Engineer: The target is the Shigella sonnei insertion element IS629 uncharacterized 12 kDa protein: MTKNTRFSPEVRQRAVRMVLESQGEYDSQWATICSIAPKIGCTPETLRVRVRQHERDTGGGDGGLTTAERQRLKELERENRELRRSNDILRQASAYFAKAEFDRLWKK

The starting antibody Fv is: VH: QVQLVQSGAEVKKPGSSVKVSCKASGYNFDDYILSWVRQAPGQGLEYLGYIKLFLDKLNYNDKFKGRVTITADKSTSTAYMELSSLRSEDTAVYYCARIGGVTDDAGSGVWGQGTMVTVSS VL: DVVMTQSPLSLPVTLGQPASISCRSSQSLDLDYGGSLLYWFQQRPGQSPRRLIYKASDRNSGVPDRFSGSGSGTDFTLKISRVEAEDVGVYYCMQHKRGSITFGQGTKLEIK

This is the structural model for those sequences.
């Protein structure tokens, strides 16, 4: 006998919502999932897949990153670009000074 | 529209009990956690407890040492918070609210209008 | 219990200027796969609180984008990029981890 009525689309949506609503109950999302999955008649792994899908669908990106992590990544990328520009400028300036000093030494 | 509508203000004597109701509408009452929070005049927010309606599970702030009892009637979408052995320090506005979770579902972060409970002799 | 500490407790700000409120927790609020169970609420004078930010940095629907949350671990910040008159009120951080809910003391934002 299948578990079709226990994990219908409506039950899946409710289960995901329950996990996200209860996220503070335990130290990890996995612990939260383990507390809820038996109550709706599915395995913890089955529920985890759906929770992860929901997070990808609503959180954007390629999954695995939170909104805070994405925001921090954007900040770091911007800072990195600025540091690279500064480094390029300093490298060019150093080359000019090195060439000028090299030319001075070889004029004799 | 998601609403949490609470019962009216109450004046109580020390040593008595108060029971505040919170009627929910506009969302699936059974699918969410409903929390109770109070605010004494001029003070900050203090957590009392919550009910996890989909599991019929309760959580209470240990500070109240069993003086708080949270119940719900799913058929009327109404939650109740009872505070017993009242003291003057319990004078506060009592709120029901959907405050936690990691989603922005309809009604996430919504608070009731508050119920003023005054304890005086 | 997790202790939540806000600073400053009083924040006078000139209209149009930025504002920043700090919240620190006695334990990490991070989730095992990223994000943090840290919330920000706004209580305007005479009103019930409303949630501005959940999961440390995610804005609730209807919250202006001048509000932003950031931080992880034990150190979190709410920023308002340009304070408006309607932003007057008390701001609370809140944590929800291990079945425990604790609020910060509140930060009263005023226009000077």
């Amino acid at each position: 006998m299948t578990k079709n009525t226990r994990f219908s689309p409506e039950v899946r949506q409710r289960a995901v919502r329950m996990v996200l609503e209860s996220q503070g109950e335990y130290d990890s999302q996995w612990a939260t999932i383990c507390s809820i999955a038996p109550k709706i008649g599915c395995t913890p792994e089955t529920l985890r897949v759906r929770v992860r899908q929901h997070e990808r669908d609503t959180g954007g990106g390629d999954g695995g990153l939170t909104t805070a992590e994405r925001q921090r990544l954007k900040e770091l990328e911007r800072e990195n670009r600025e540091l690279r520009r500064s480094n390029d400028i300093l490298r060019q300036a150093s080359a000019y000074f090195a060439k000028a000093e090299f030319d001075r030494l070889w004029k004799k | 529209q998601v609403q949490l509508v609470q019962s009216g203000a109450e004046v109580k004597k020390p040593g008595s009990s108060v029971k505040v109701s919170c009627k929910a509408s506009g969302y699936n009452f059974d699918d969410y956690i409903l929390s109770w929070v109070r605010q004494a005049p001029g003070q900050g927010l203090e957590y009392l407890g919550y009910i996890k309606l989909f599991l019929d599970k309760l959580n209470y702030n240990d500070k109240f040492k069993g003086r708080v009892t949270i119940t719900a009637d799913k058929s009327t979408s109404t939650a109740y918070m009872e505070l017993s052995s009242l003291r003057s320090e319990d004078t506060a506005v009592y709120y029901c609210a959907r405050i936690g979770g990691v989603t922005d579902d309809a009604g996430s972060g919504v608070w009731g209008q508050g119920t003023m409970v005054t304890v005086s002799s | 219990d997790v202790v939540m500490t806000q600073s400053p407790l009083s924040l006078p700000v000139t209209l149009g200027q930025p504002a920043s409120i700090s919240c620190r927790s006695s334990q990490s609020l991070d989730l095992d796969y990223g994000g943090s169970l840290l919330y920000w609420f706004q209580q305007r004078p005479g009103q019930s609180p409303r949630r501005l930010i959940y999961k440390a940095s995610d804005r609730n629907s209807g919250v202006p984008d001048r509000f932003s949350g950031s931080g992880s671990g034990t150190d979190f910040t709410l920023k308002i990029s340009r304070v408006e008159a309607e932003d007057v009120g008390v701001y609370y951080c809140m944590q929800h981890k291990r079945g425990s809910i604790t609020f910060g003391q509140g930060t009263k934002l005023e226009i000077k």

Where do they meet?

Analyst: The heavy chain covers the target helix from Arg14 to Glu25, plus Ile36 and Lys39. The light chain meets Gln23, Gly24, Asp27 through Gln29, Arg52 and Glu55. Numbering is sequential along each chain; binder residues are marked heavy or light, and the rest are the target's. These structures and binding effects are predictions, so experiments might show otherwise.

Engineer: Heavy Asp31 forms salt bridges with Arg14 and Arg17, while heavy Lys57 has no steady contact. What is the effect of heavy Asp31Glu/Lys57Arg on binding?

Analyst: Slightly negative, as predicted against the start, which stays. Heavy Glu31 keeps both bridges and heavy Arg57 engages Glu25 and Tyr26, but heavy Val102 loses its backbone hydrogen bond to Leu20, possibly offsetting those gains.

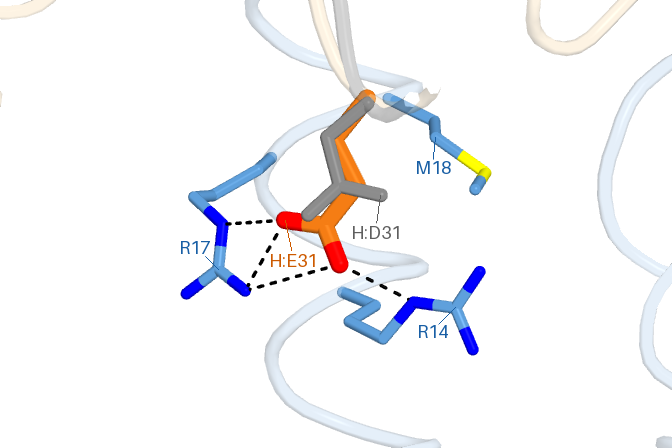
Heavy Asp31Glu near Arg14 and Arg17, with the old side chain gray, the new orange and target residues blue. Here and below, any dashes link polar atoms that lie close in one sampled model; the text counts only contacts that most of the models share.

Engineer: Light Tyr33 hydrogen-bonds to Gln29 and Glu55 and rests against Arg52. Would light Tyr33Arg hurt?

Analyst: No, it is predicted to help, giving the best design so far. The arginine forms a salt bridge with Glu55, which probably outweighs repulsion from Arg52.

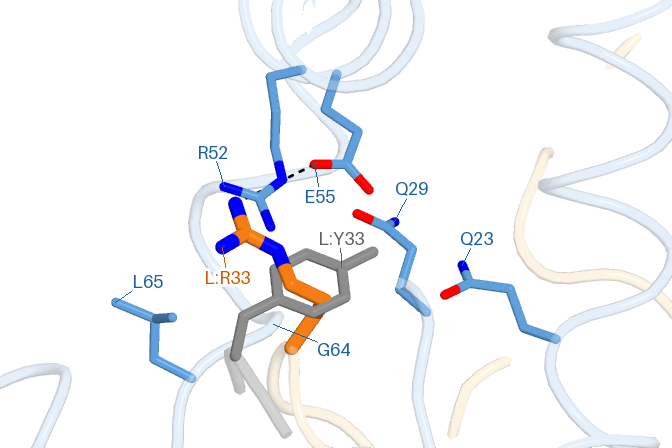
Light Tyr33Arg near Gln29, Arg52 and Glu55.

Engineer: Heavy Asp31 pairs with Arg14 and Arg17, heavy Lys52 bonds to Ser22 and Glu25, and light Lys55 has no steady partner. Claim: heavy Asp31Arg/heavy Lys52Arg/light Lys55Gln binds better. Agree?

Analyst: Disagree; predicted binding is far worse, and the binder cannot be placed reliably. A positive charge facing Arg14 and Arg17 plausibly repels them, though no edit is isolated.

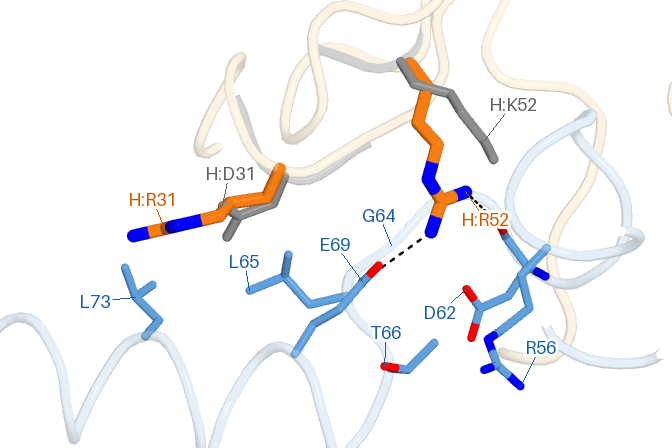
Heavy Asp31Arg/Lys52Arg with Arg56, Asp62 and Glu69, the old binder overlaid on the new pose.

Engineer: Heavy Leu55 touches Lys39, and light Gly34 has no lasting contact. What would you anticipate from heavy Leu55Trp/light Gly34Phe?

Analyst: A predicted decline. The tryptophan adds Met18 and Ile36, and the phenylalanine reaches Gln29, Arg52 and Asp62. Light Arg33 loses Gln29 and heavy Lys52 loses Ser22, so the extra bulk may disturb its neighbors.

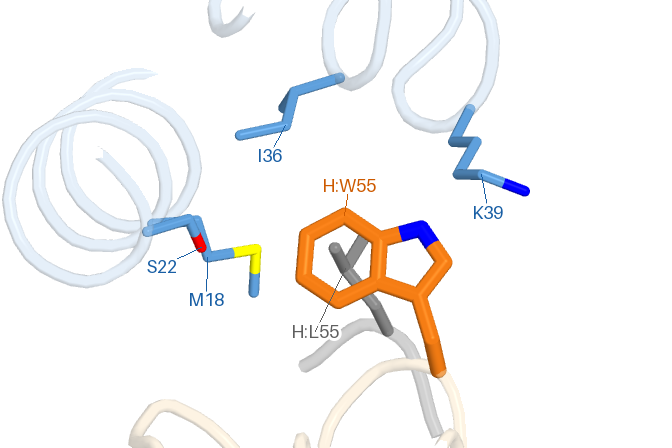
Heavy Leu55Trp near Met18, Ile36 and Lys39.

Engineer: Light Arg33 pairs with Glu55, and light Lys97 grazes Gly24. Is light Arg33Tyr/Lys97His tighter or looser?

Analyst: Neither; modelled affinity is about equal, so light Arg33 stays. The tyrosine hydrogen-bonds to Gln23, and the histidine makes little contact. A new salt bridge from heavy Asp105 to Arg17 may compensate for the one lost.

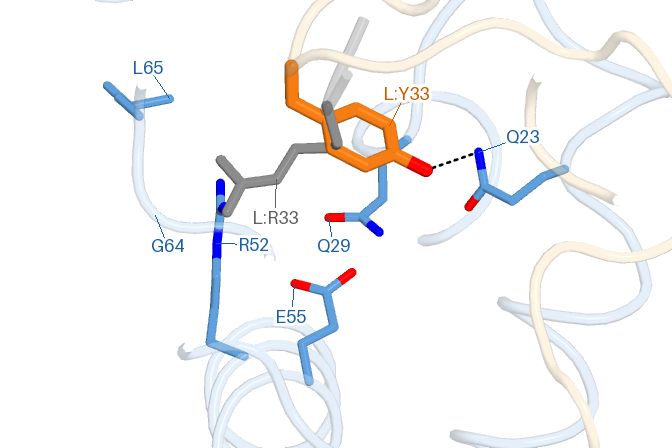
Light Arg33Tyr near Gln23, Gln29 and Glu55.

Engineer: Heavy Asp31 pairs with Arg14 and Arg17, heavy Tyr50 hydrogen-bonds to Glu25, and heavy Lys57 brushes Tyr26. Is heavy Asp31Glu/Tyr50Asn/Lys57Arg stronger?

Analyst: Yes, it is predicted stronger, and all three carry forward. Heavy Glu31 keeps both bridges and adds Met18, heavy Asn50 retains Glu25, and heavy Arg57 contacts little. Heavy Leu55 gains Tyr26 and Ile36. The smaller asparagine may let the loop settle, but light Arg33 also distinguishes this from the first trial, so credit is uncertain.

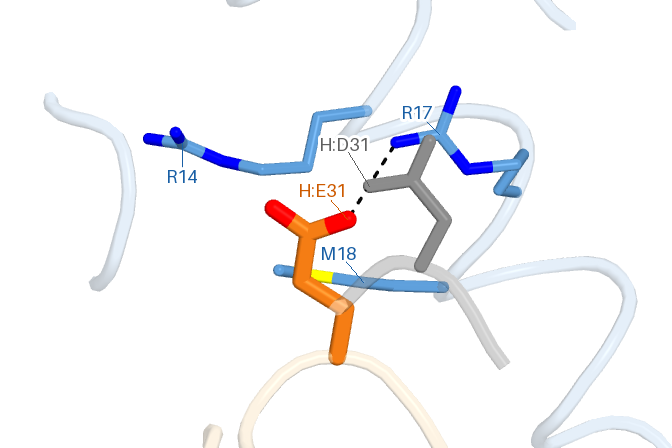
Heavy Asp31Glu near Arg14, Arg17 and Met18.

Engineer: Heavy Thr103 touches Leu20, and light Arg33 pairs with Glu55. What is the effect of heavy Thr103Leu/light Arg33Leu?

Analyst: Neutral in the predictions, so neither is kept. Heavy Leu103 adds contact with Arg17, perhaps balancing the salt bridge that light Leu33 cannot make.

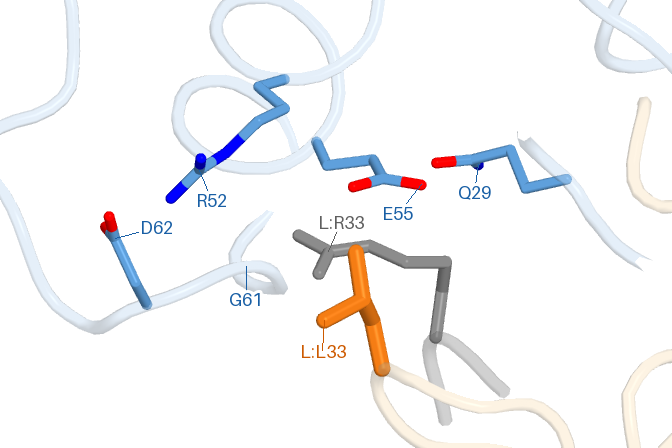
Light Arg33Leu near Gln29, Arg52 and Glu55.

Engineer: Light Leu37 skims Gln23 and Gly24, while light Arg98 bonds to Gly24's backbone and pairs with Asp27. Would light Leu37Thr/Arg98Val hurt?

Analyst: Yes, it is predicted to hurt. The threonine remains peripheral. The valine keeps the backbone bond but has no charge to offer Asp27, a likely cost.

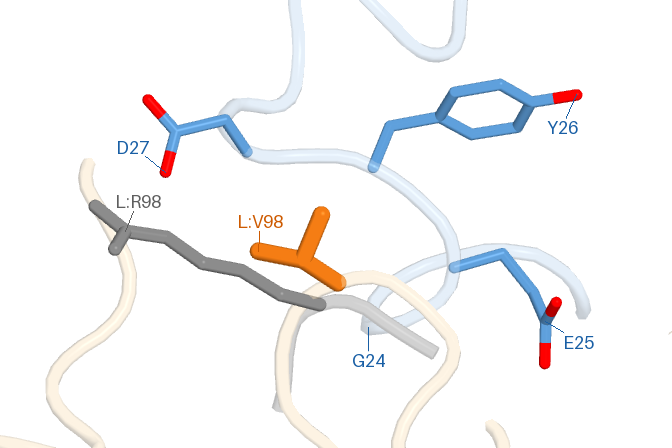
Light Arg98Val near Gly24 and Asp27.

Engineer: Heavy Lys52 pairs with Glu25, and light Leu31 grazes Gln23. Claim: heavy Lys52Phe/light Leu31Ile binds better. Agree?

Analyst: Agree, it is predicted slightly better and becomes the best design so far. Heavy Phe52 lies against Met18 and Ser22, while light Ile31 still only grazes Gln23. Nonpolar packing may repay the lost salt bridge, especially as heavy Arg57 now bonds to Glu25's backbone.

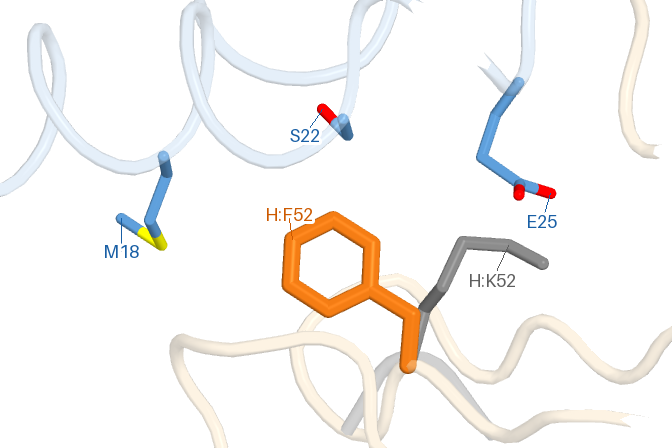
Heavy Lys52Phe near Met18, Ser22 and Glu25.

Engineer: With that ring on Met18 and Ser22, what would you anticipate from heavy Phe52Arg?

Analyst: A decline in computed binding. The arginine rests on Glu25 without forming a salt bridge, and heavy Phe54 leaves Lys39 and Ile40. This lone edit suggests that covering the hydrophobic Met18 is worth more here than a positive charge.

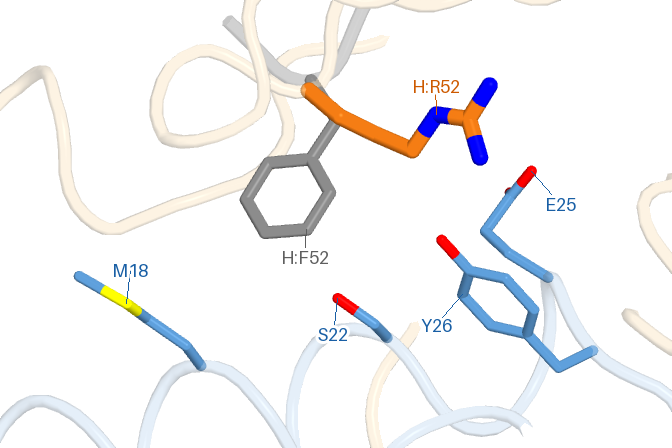
Heavy Phe52Arg near Met18, Ser22 and Glu25.

Engineer: Heavy Tyr32 leans on Glu21. Is heavy Tyr32Asn stronger?

Analyst: No, it is predicted equivalent and is not kept. The asparagine hydrogen-bonds to Arg17, apparently an even trade for the ring's packing.

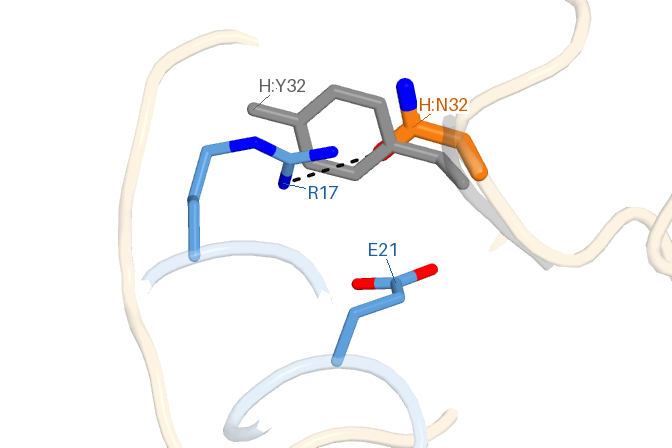
Heavy Tyr32Asn near Arg17 and Glu21.

Engineer: Heavy Asp105 touches Arg17, light Asp32 meets Ser28 and bonds to Gln29's backbone, and light Asn60 has no steady contact. What is the effect of heavy Asp105Thr/light Asp32Glu/light Asn60Asp?

Analyst: Negative, by prediction. The pose shifts, with light Glu32 meeting Arg70, heavy Thr105 only skimming Arg17 and Glu21, and light Asp60 still unengaged. The longer glutamate may fit poorly beside Gln29, though the edits are not separated.

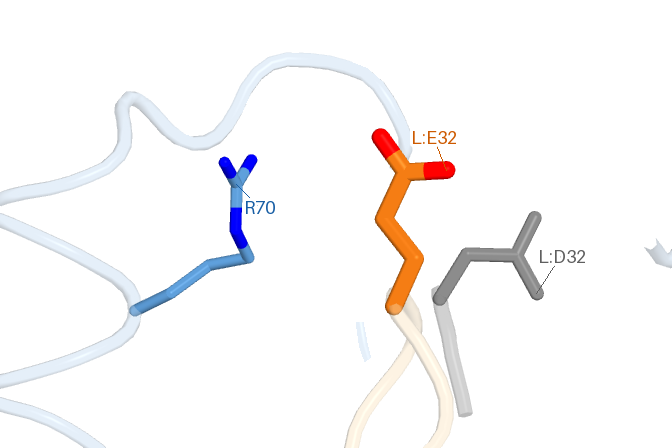
Light Asp32Glu with Arg70, the old binder overlaid on the new pose.

Engineer: Light Ile31 grazes Gln23, light Arg33 pairs with Glu55, and light Gly99 bonds to Gly24's backbone. Is light Ile31Gln/Arg33Glu/Gly99Lys tighter or looser?

Analyst: Neither in the predictions, so nothing is kept. The glutamine hydrogen-bonds to Gln23, the lysine preserves the backbone bond, and the glutamate pairs with Arg52. With Arg52 and Glu55 both nearby, either charge seems able to find a partner.

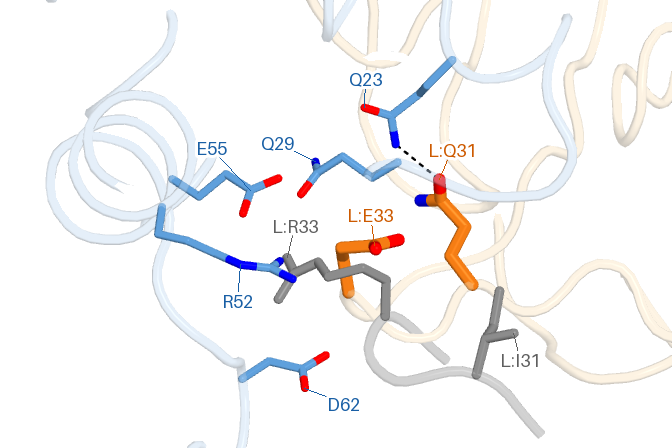
Light Ile31Gln/Arg33Glu near Gln23, Arg52 and Glu55.

Engineer: Heavy Ile33 nestles against Glu21, Ser22 and Glu25, with its backbone bonded to Glu21, and light Arg33 pairs with Glu55. What would you anticipate from heavy Ile33Ala/light Arg33Tyr?

Analyst: A predicted decline. The tyrosine contacts Gln23, Gln29 and Glu55, but the alanine holds nothing steadily, and heavy Phe52 loses Met18. Alanine is probably too small here, though the lost salt bridge may contribute.

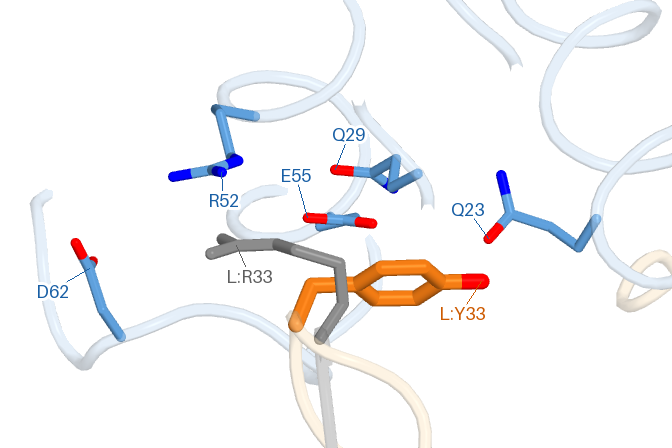
Light Arg33Tyr near Gln23, Gln29 and Glu55.

Engineer: Heavy Glu31 contacts Arg14 and Met18, heavy Tyr32 touches Glu21, and light Arg33 pairs with Glu55. Claim: heavy Glu31Asp/heavy Tyr32Leu/light Arg33Tyr binds better. Agree?

Analyst: Disagree; it is predicted about equal and is not kept. The leucine loses contact, but the aspartate bridges both Arg14 and Arg17, and the tyrosine hydrogen-bonds to Gln23, Gln29, Glu55 and Gly61. Gains and losses plausibly cancel.

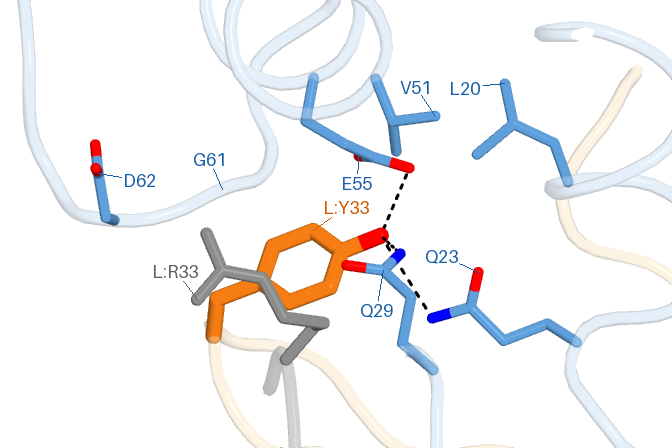
Light Arg33Tyr near Gln23, Gln29, Glu55 and Gly61.

Engineer: Heavy Glu31 pairs with Arg14, heavy Asn50 hydrogen-bonds to Glu25, and light Ile31 brushes Gln23. Is heavy Glu31Gln/heavy Asn50Arg/light Ile31Gln stronger?

Analyst: No, it is predicted weaker, although heavy Gln31 bonds to Arg17, heavy Arg50 to Glu25 and light Gln31 to Gln23. The Arg14 salt bridge disappears, and the new arginine may crowd heavy Ile33 and heavy Phe52, which both lose contacts.

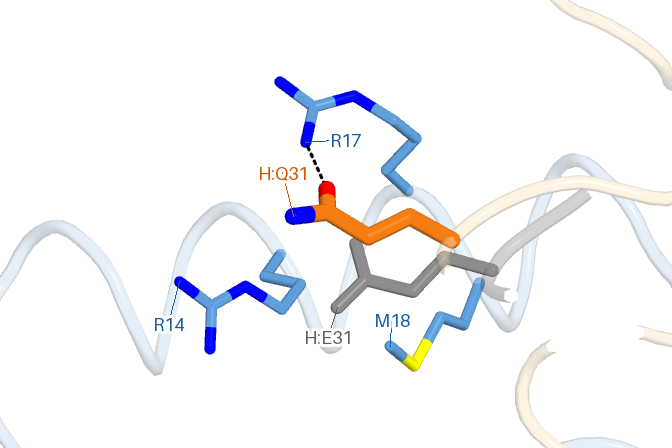
Heavy Glu31Gln near Arg14, Arg17 and Met18.

Engineer: Heavy Asp105 touches Arg17, and light Arg33 pairs with Glu55. What is the effect of heavy Asp105Tyr/light Arg33Gln?

Analyst: Neutral as modelled, so neither carries forward. The tyrosine hydrogen-bonds to His54, and the glutamine to Gln23 and Gln29. Losing the Glu55 bridge and light Asp32's contacts may offset that.

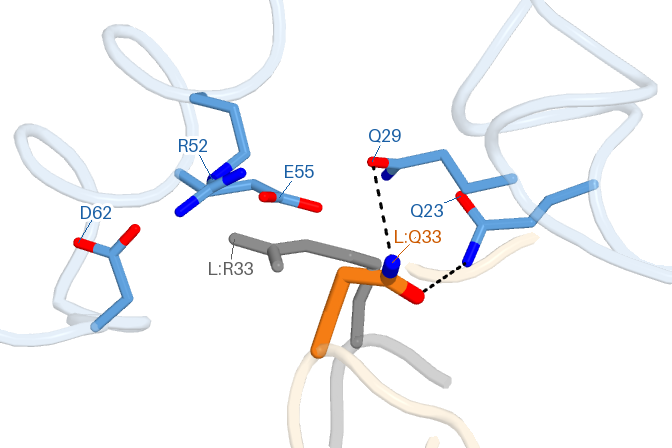
Light Arg33Gln near Gln23, Gln29 and Glu55.

Engineer: Heavy Asn28 skims Arg14, heavy Phe52 covers Met18 and Ser22, and light Arg33 pairs with Glu55. Is heavy Asn28Thr/heavy Phe52Arg/light Arg33Tyr tighter or looser?

Analyst: Looser, by prediction. The threonine has no steady contact, the arginine turns to Glu25, and the tyrosine rests on Gln23 and Gln29. Heavy Phe52Arg is unfavorable alone, so it probably contributes.

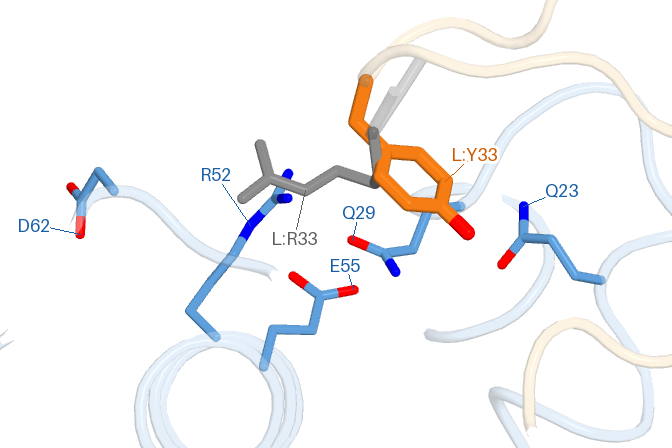
Light Arg33Tyr near Gln23, Gln29 and Glu55.

Engineer: Which design is best overall?

Analyst: The one with heavy Asp31Glu/Tyr50Asn/Lys52Phe/Lys57Arg and light Leu31Ile/Tyr33Arg. It is predicted to bind far better than the start, with moderate confidence in its interface: VH: QVQLVQSGAEVKKPGSSVKVSCKASGYNFDEYILSWVRQAPGQGLEYLGNIFLFLDRLNYNDKFKGRVTITADKSTSTAYMELSSLRSEDTAVYYCARIGGVTDDAGSGVWGQGTMVTVSS VL: DVVMTQSPLSLPVTLGQPASISCRSSQSLDIDRGGSLLYWFQQRPGQSPRRLIYKASDRNSGVPDRFSGSGSGTDFTLKISRVEAEDVGVYYCMQHKRGSITFGQGTKLEIK

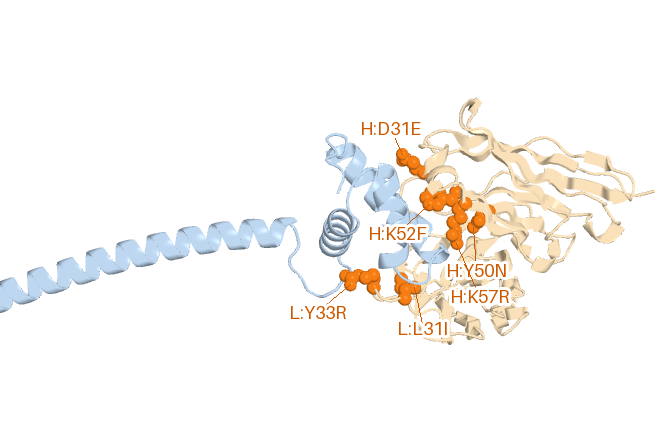
The final complex, with the target pale blue, the binder pale orange and changed side chains as orange spheres.

Engineer: What does this target want from a binder?

Analyst: The predictions favor an acid at heavy 31 facing Arg14, and hydrophobic packing from heavy Ile33 on Glu21 and Ser22 and heavy Phe52 on Met18. Heavy Phe54 and heavy Leu55 extend that surface toward Ile36, Lys39 and Ile40, while heavy Asn50 and heavy Arg57 give Glu25 polar partners.

They also favor light Asp32 beside Gln29, light Arg98 against Asp27, and backbone bonds to Gly24. At light 33, arginine beats tyrosine as a lone edit, although several replacements tie when combined with other edits.

The predictions disfavor arginine at heavy 52. Less certainly, since the edits come in groups, they argue against removing the acid at heavy 31 or the charge at light 98, shrinking heavy 33, lengthening light 32, and adding bulk at heavy 55 and light 34.